Scientist: What surface does the binder cover on C.ClaIP, from Bacillales?

Colleague: Mostly helices and the loops beside them, where exposed leucines and isoleucines lie among charged side chains. Every structure and change in binding we discuss is a prediction, not a measurement.

Scientist: The target sequence is MIIRSMKNDNDVILTQEIKRIEFQKAFGKNIKRLRQQQELTQDRLGYLAELDRSYIGGIERGERNVCLSNIKRIADALKVSVNDLFNFKEATTYEELCTND

Our first reference, a 73-residue minibinder, is DDYYKRKFNELTEEVFTKYEEYKESADGEDREDIYRFYRVIIRILKLAYRALQQGNYEKVEKLFKLIEDILED

This is the structural model for those sequences.
Amino acid sequence: MIIRSMKNDNDVILTQEIKRIEFQKAFGKNIKRLRQQQELTQDRLGYLAELDRSYIGGIERGERNVCLSNIKRIADALKVSVNDLFNFKEATTYEELCTND
Amino acid sequence: DDYYKRKFNELTEEVFTKYEEYKESADGEDREDIYRFYRVIIRILKLAYRALQQGNYEKVEKLFKLIEDILED
Repeated sequence: MIIRSMKNDNDVILTQEIKRIEFQKAFGKNIKRLRQQQELTQDRLGYLAELDRSYIGGIERGERNVCLSNIKRIADALKVSVNDLFNFKEATTYEELCTND
Repeated sequence: DDYYKRKFNELTEEVFTKYEEYKESADGEDREDIYRFYRVIIRILKLAYRALQQGNYEKVEKLFKLIEDILED
């Protein structure tokens, strides 16, 4: 059964936004893990990356759409590769908020 | 049921409290990311409210769980 025509545009857009937020949260959790493994505070990581402590906190909470240059700054500050920042699994299986059928 | 209404109110207050807290610590373009993040959560809350008015408590619980997972530090 074809399901695209059963969704309204608002539900599809919201589902896509939730998926992006869950990705951002998974990314932020991995940065938090790497930071804590090095016993760094958010303030110290911010200092090393030349980013605000509040910006680091927002990244770790999944609130930020982090630009590529800041991703590189964080990788350098943590002394890991950019690939290491993305070494996480998206642990959440998305559930449709409104039916697809 | 009063349980789901109370939980809805509690989640709504938590969302707005966190929004105000993190908005205060951001500036300029950084605030736009925060606005978009919490706007999505508000839309989920609106769906939860509609489900609550319809008595669809299974859907309410799923939507509450989603909000709680998104807000988890």

What does L63M do in the binder's third helix?

Colleague: It is predicted to be tolerated. Methionine lies against target Leu97 as leucine does, suggesting that either hydrophobic side chain serves. The reference is unchanged.

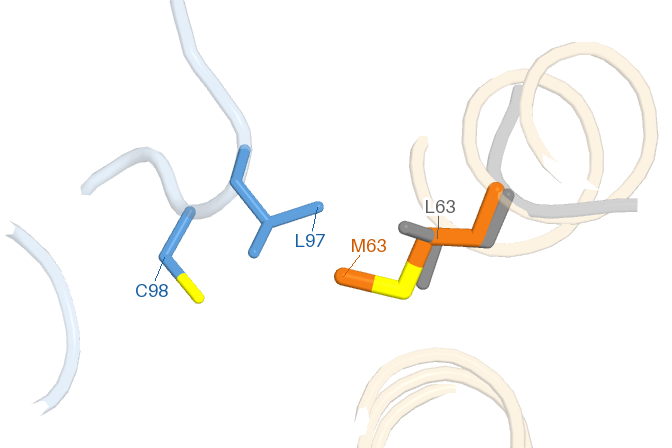
L63M beside target Leu97 and Cys98, with the old side chain gray, the new one orange and target residues blue. Each close-up shows one of several predicted models, with close polar atoms joined by dashes; a bond that most other predictions lack is treated as absent in the text.

Scientist: And S25T+I44Y+K62R?

Colleague: That mutant ranks far worse, with no reliable binding pose. In the reference, binder Ser25 makes a backbone hydrogen bond with target Ser54, binder Ile44 rests on target Ile18, and binder Lys62 grazes target Glu95. Tyrosine may be too bulky beside Ile18, but the three effects can't be separated.

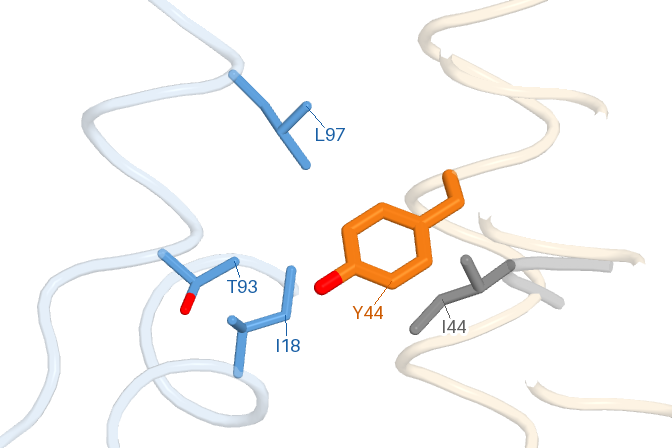
I44Y with target Ile18, Thr93 and Leu97.

Scientist: What about reversing a charge with K65E?

Colleague: The ranking is about level, so the reference stays. Neither side chain at this third-helix position keeps in contact with the target.

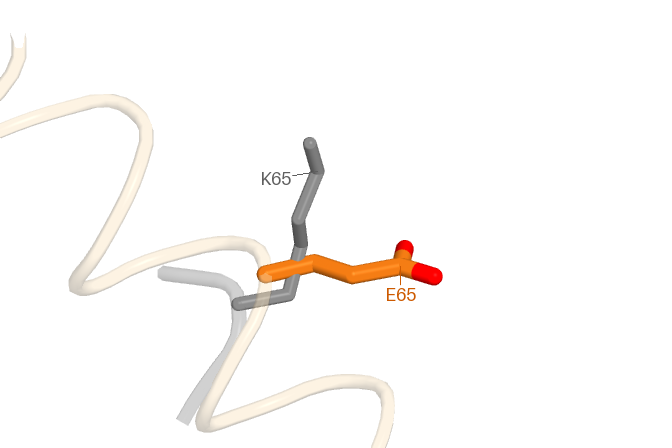
K65E, with no target residue near enough to draw.

Scientist: How does I34V+A51K+K62R fare?

Colleague: It is predicted to be advantageous and becomes the reference. Binder Lys51 forms a salt bridge with target Asp101, where alanine had no stable contact. Binder Arg62 pairs with target Glu96 and lies against Leu97, and the unchanged binder Lys59 gains a hydrogen bond to the Glu96 backbone. Binder Val34 loosens the packing on target Arg64. Positive charge plausibly suits the target's acidic tail, though no substitution is isolated.

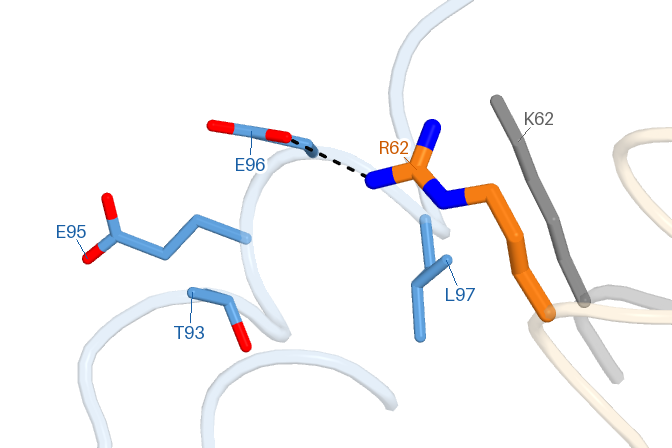
K62R with target Thr93, Glu95, Glu96 and Leu97.

Scientist: What happens with D30N+L63K?

Colleague: It ranks far worse, and the model cannot place it with confidence. Binder Asp30 normally sits against target Tyr55 and Arg64, and asparagine removes its complementary charge. Lysine puts a charge where binder Leu63 meets the hydrophobic target Leu97. Either could be responsible.

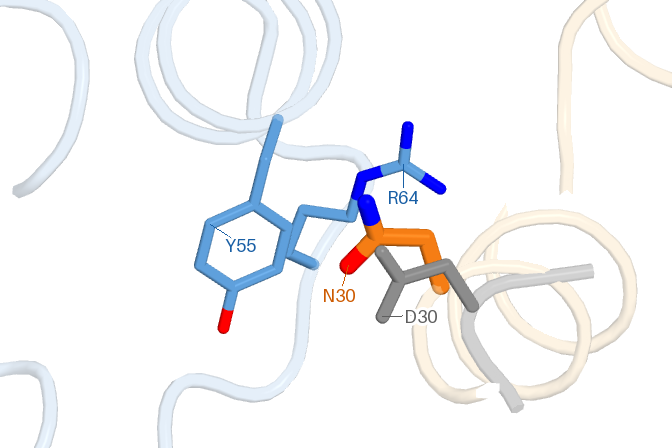
D30N laid onto the earlier design's pose, with target Tyr55 and Arg64.

Scientist: And K59H+L63V?

Colleague: The pair is predicted to be damaging. Binder His59 only brushes target Leu97 and lacks lysine's hydrogen bond to the Glu96 backbone, while binder Arg62 loses its salt bridge. Binder Val63 still reaches target Leu97, so the lost polar contacts may matter more, although valine's smaller size could contribute.

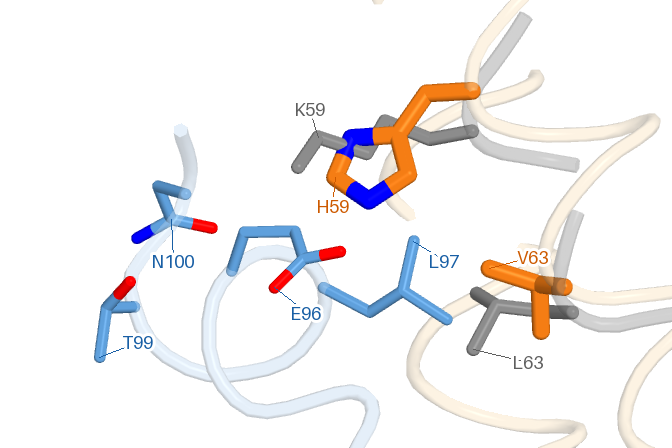
K59H+L63V with target Glu96, Leu97, Thr99 and Asn100.

Scientist: Where does D30A+R43Q+L71Q land?

Colleague: It ranks worse than the reference. Binder Ala30 leaves target Tyr55 and hardly reaches Arg64. Binder Gln43 stays on target Leu14 but lacks arginine's salt bridge to Glu17, and binder position 71 remains marginal. Salt bridges appear elsewhere, but hydrogen bonds to target Ser54 and Asn65 disappear, and the gains apparently don't compensate.

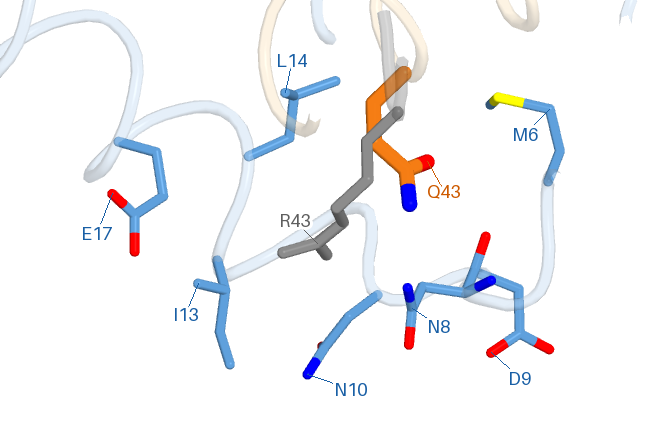
R43Q with nearby target residues including Asn10, Leu14 and Glu17.

Scientist: What do you make of I44Q+E72R?

Colleague: It is predicted to be severely damaging, leaving no dependable pose. Polar glutamine replaces the binder isoleucine on target Ile18. Binder Glu72, which has a backbone hydrogen bond with target Lys25, turns positive near that lysine. Both look unfavorable, but their shares are unknown.

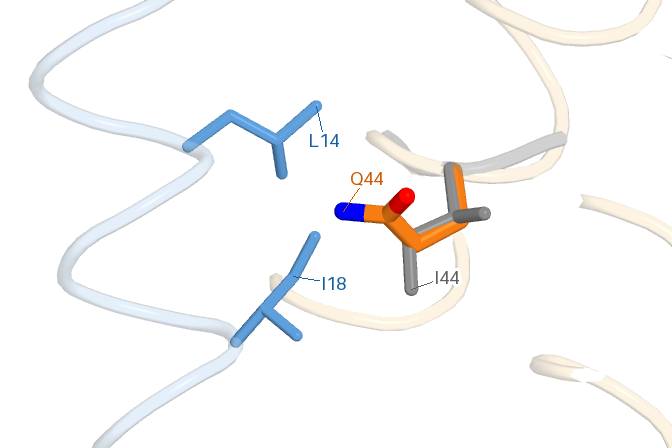
I44Q laid onto the earlier design's pose, with target Leu14 and Ile18.

Scientist: What about I70L, near the end of the third helix?

Colleague: This one ranks better and is the new reference. Leucine keeps the packing on target Ile21 and the backbone hydrogen bond with Lys25. Meanwhile, binder Val40 gains contact with target Ile18, and binder Leu66 with target Glu22. The different branching may let both helices settle more snugly.

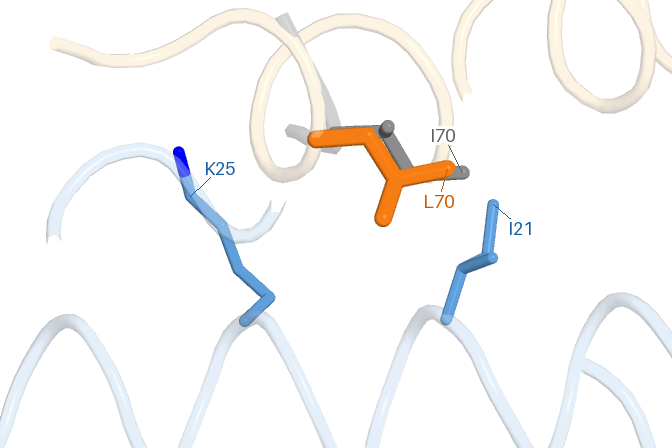
I70L with target Ile21 and Lys25.

Scientist: And Y35F+I42L, in the second helix?

Colleague: That mutant is predicted to be advantageous and is carried forward. Neither position touches the target consistently, before or after. Binder Val34 takes up packing on target Arg64 as binder Asp30 gives it up, but the contacts don't really explain the gain.

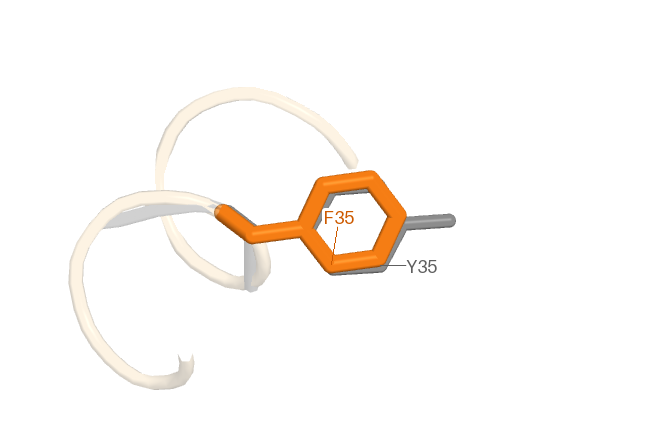
Y35F, with no target residue within drawing range.

Scientist: How does V40W compare?

Colleague: It ranks worse. Tryptophan keeps valine's contacts with target Glu17 and Ile21 but trades Ile18 for Leu14. Binder Arg43 loses both Leu14 and its salt bridge to Glu17, so the large ring probably crowds out its neighbor.

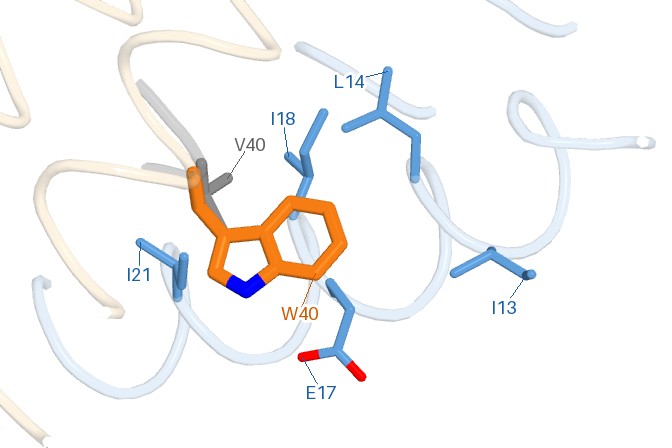
V40W with target Ile13, Leu14, Glu17, Ile18 and Ile21.

Scientist: What does Q54M change?

Colleague: It is predicted to be tolerated, and isn't kept. Methionine rests against target Asp101, which glutamine only skims, but a nonpolar side chain presumably has little to offer an aspartate.

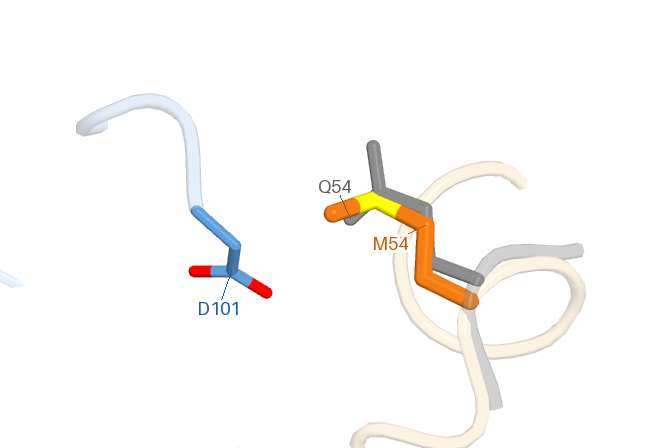
Q54M beside target Asp101.

Scientist: And E13Q, in the first helix?

Colleague: The ranking is essentially unchanged, and the reference stands. This binder position has no lasting target contact with or without its charge.

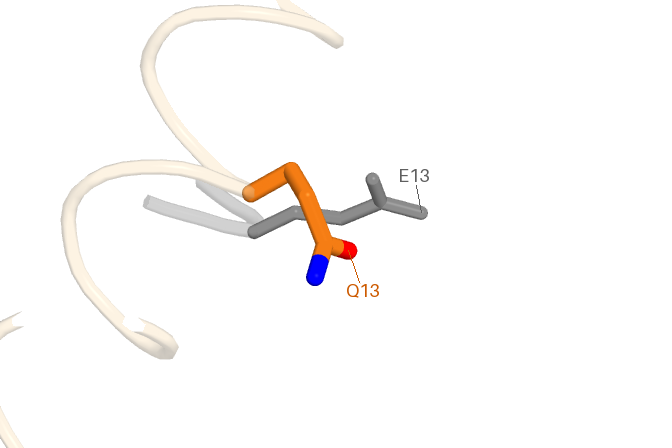
E13Q, with no target residue close enough to show.

Scientist: What about Y38V?

Colleague: It ranks far worse. Binder Tyr38 both lies against target Glu63 and hydrogen-bonds to it, whereas valine makes no steady contact. Binder Phe37 also loses target Gly62, and contacts with target Ser54 and Tyr55 go. Binder Tyr22 picks up a hydrogen bond to Glu63, apparently a poor replacement. The reach and hydroxyl of Tyr38 seem to secure this region.

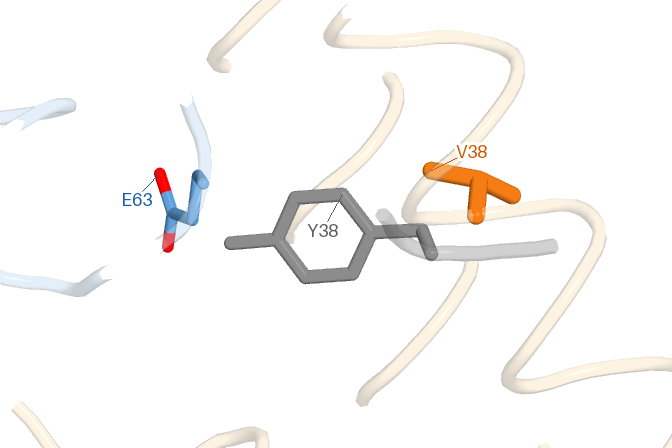
Y38V beside target Glu63.

Scientist: And Y38K+L63R?

Colleague: The combination is predicted to be strongly damaging, with no trustworthy pose. Lysine could in principle pair with target Glu63, but it lacks the tyrosine ring, and arginine brings charge to target Leu97. Losing binder Tyr38 is already costly alone, so this says little about the arginine.

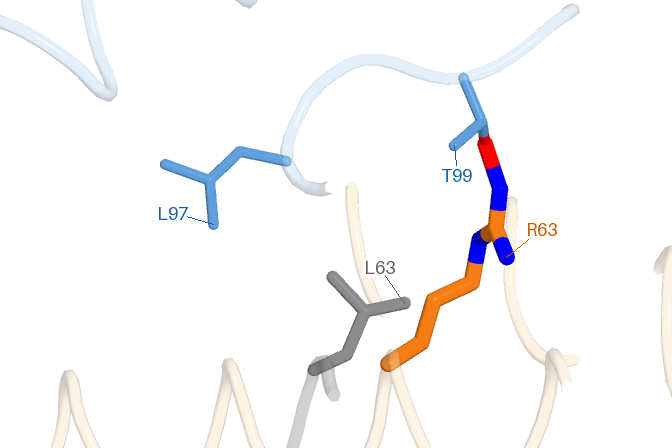
L63R with target Leu97 and Thr99.

Scientist: How does S25E+V40T do?

Colleague: It ranks better and takes over as the reference. Binder Glu25 keeps the backbone hydrogen bond with target Ser54, adds packing there, and forms salt bridges with target Arg53 and Arg61. Binder Thr40, about valine's size, holds target Glu17 and Ile21 but loses Ile18. The salt bridges are the likelier source of the gain, though neither substitution appears alone.

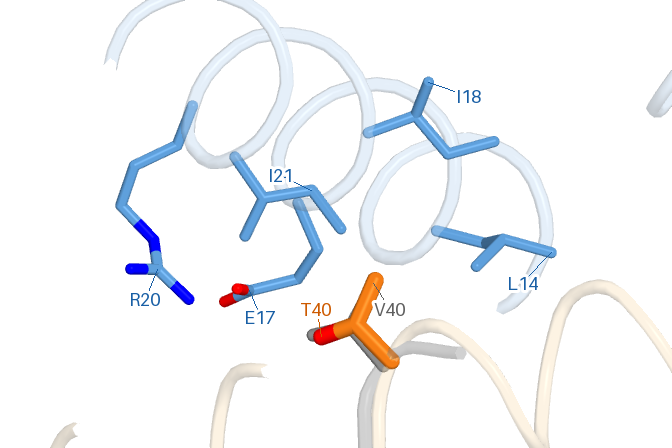
V40T with target Leu14, Glu17, Ile18, Arg20 and Ile21.

Scientist: And Y22K+E25D?

Colleague: That is predicted to be very damaging. Binder Lys22 still lies on target Arg61 and Glu63, as tyrosine does, but sets a positive charge beside the arginine. Binder Asp25, one carbon shorter than glutamate, loses both salt bridges and the hydrogen bond with target Ser54. Repulsion and insufficient reach may both contribute.

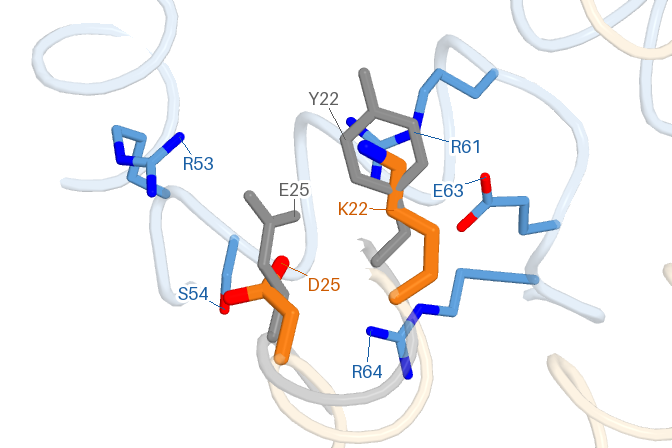
Y22K+E25D with target Arg53, Ser54, Arg61, Glu63 and Arg64.

Scientist: Which design comes out best overall?

Colleague: The one carrying S25E+I34V+Y35F+V40T+I42L+A51K+K62R+I70L. It ranks far better than the start and has a confidently predicted interface.

Its sequence is DDYYKRKFNELTEEVFTKYEEYKEEADGEDREDVFRFYRTILRILKLAYRKLQQGNYEKVERLFKLIEDLLED

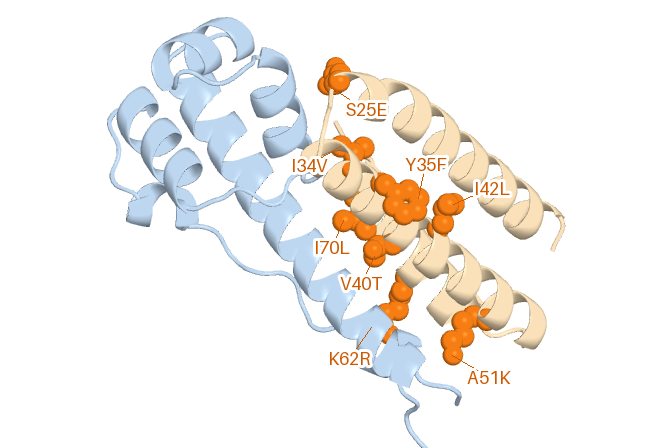
The final complex, with the target pale blue, the binder pale orange and side chains that differ from the start as orange spheres.

Scientist: So what does this target want from a binder?

Colleague: The predictions favor hydrophobic cover for target Leu14, Ile18 and Ile21, supplied by binder Leu47, Ile44, Phe37 and Leu70, with a small side chain such as threonine or valine at binder position 40. Target Leu97 suits leucine or methionine at binder position 63.

Around these, they favor complementary polar groups. Binder Tyr38, the clearest single requirement, holds target Glu63. Binder Glu25 reaches target Arg53 and Arg61, binder Asp30 pairs with target Arg64, and binder Glu72 with target Lys29. Binder Lys51, Lys59 and Arg62 bring long, positive side chains to the target's acidic tail.

They argue against a bulky ring at binder position 40 or a small replacement for Tyr38. On weaker evidence, from combined substitutions, avoid polar or oversized residues at binder position 44, positive charge at 22, 63 or 72, shortening Glu25, and removing the charge of Asp30 or Lys59.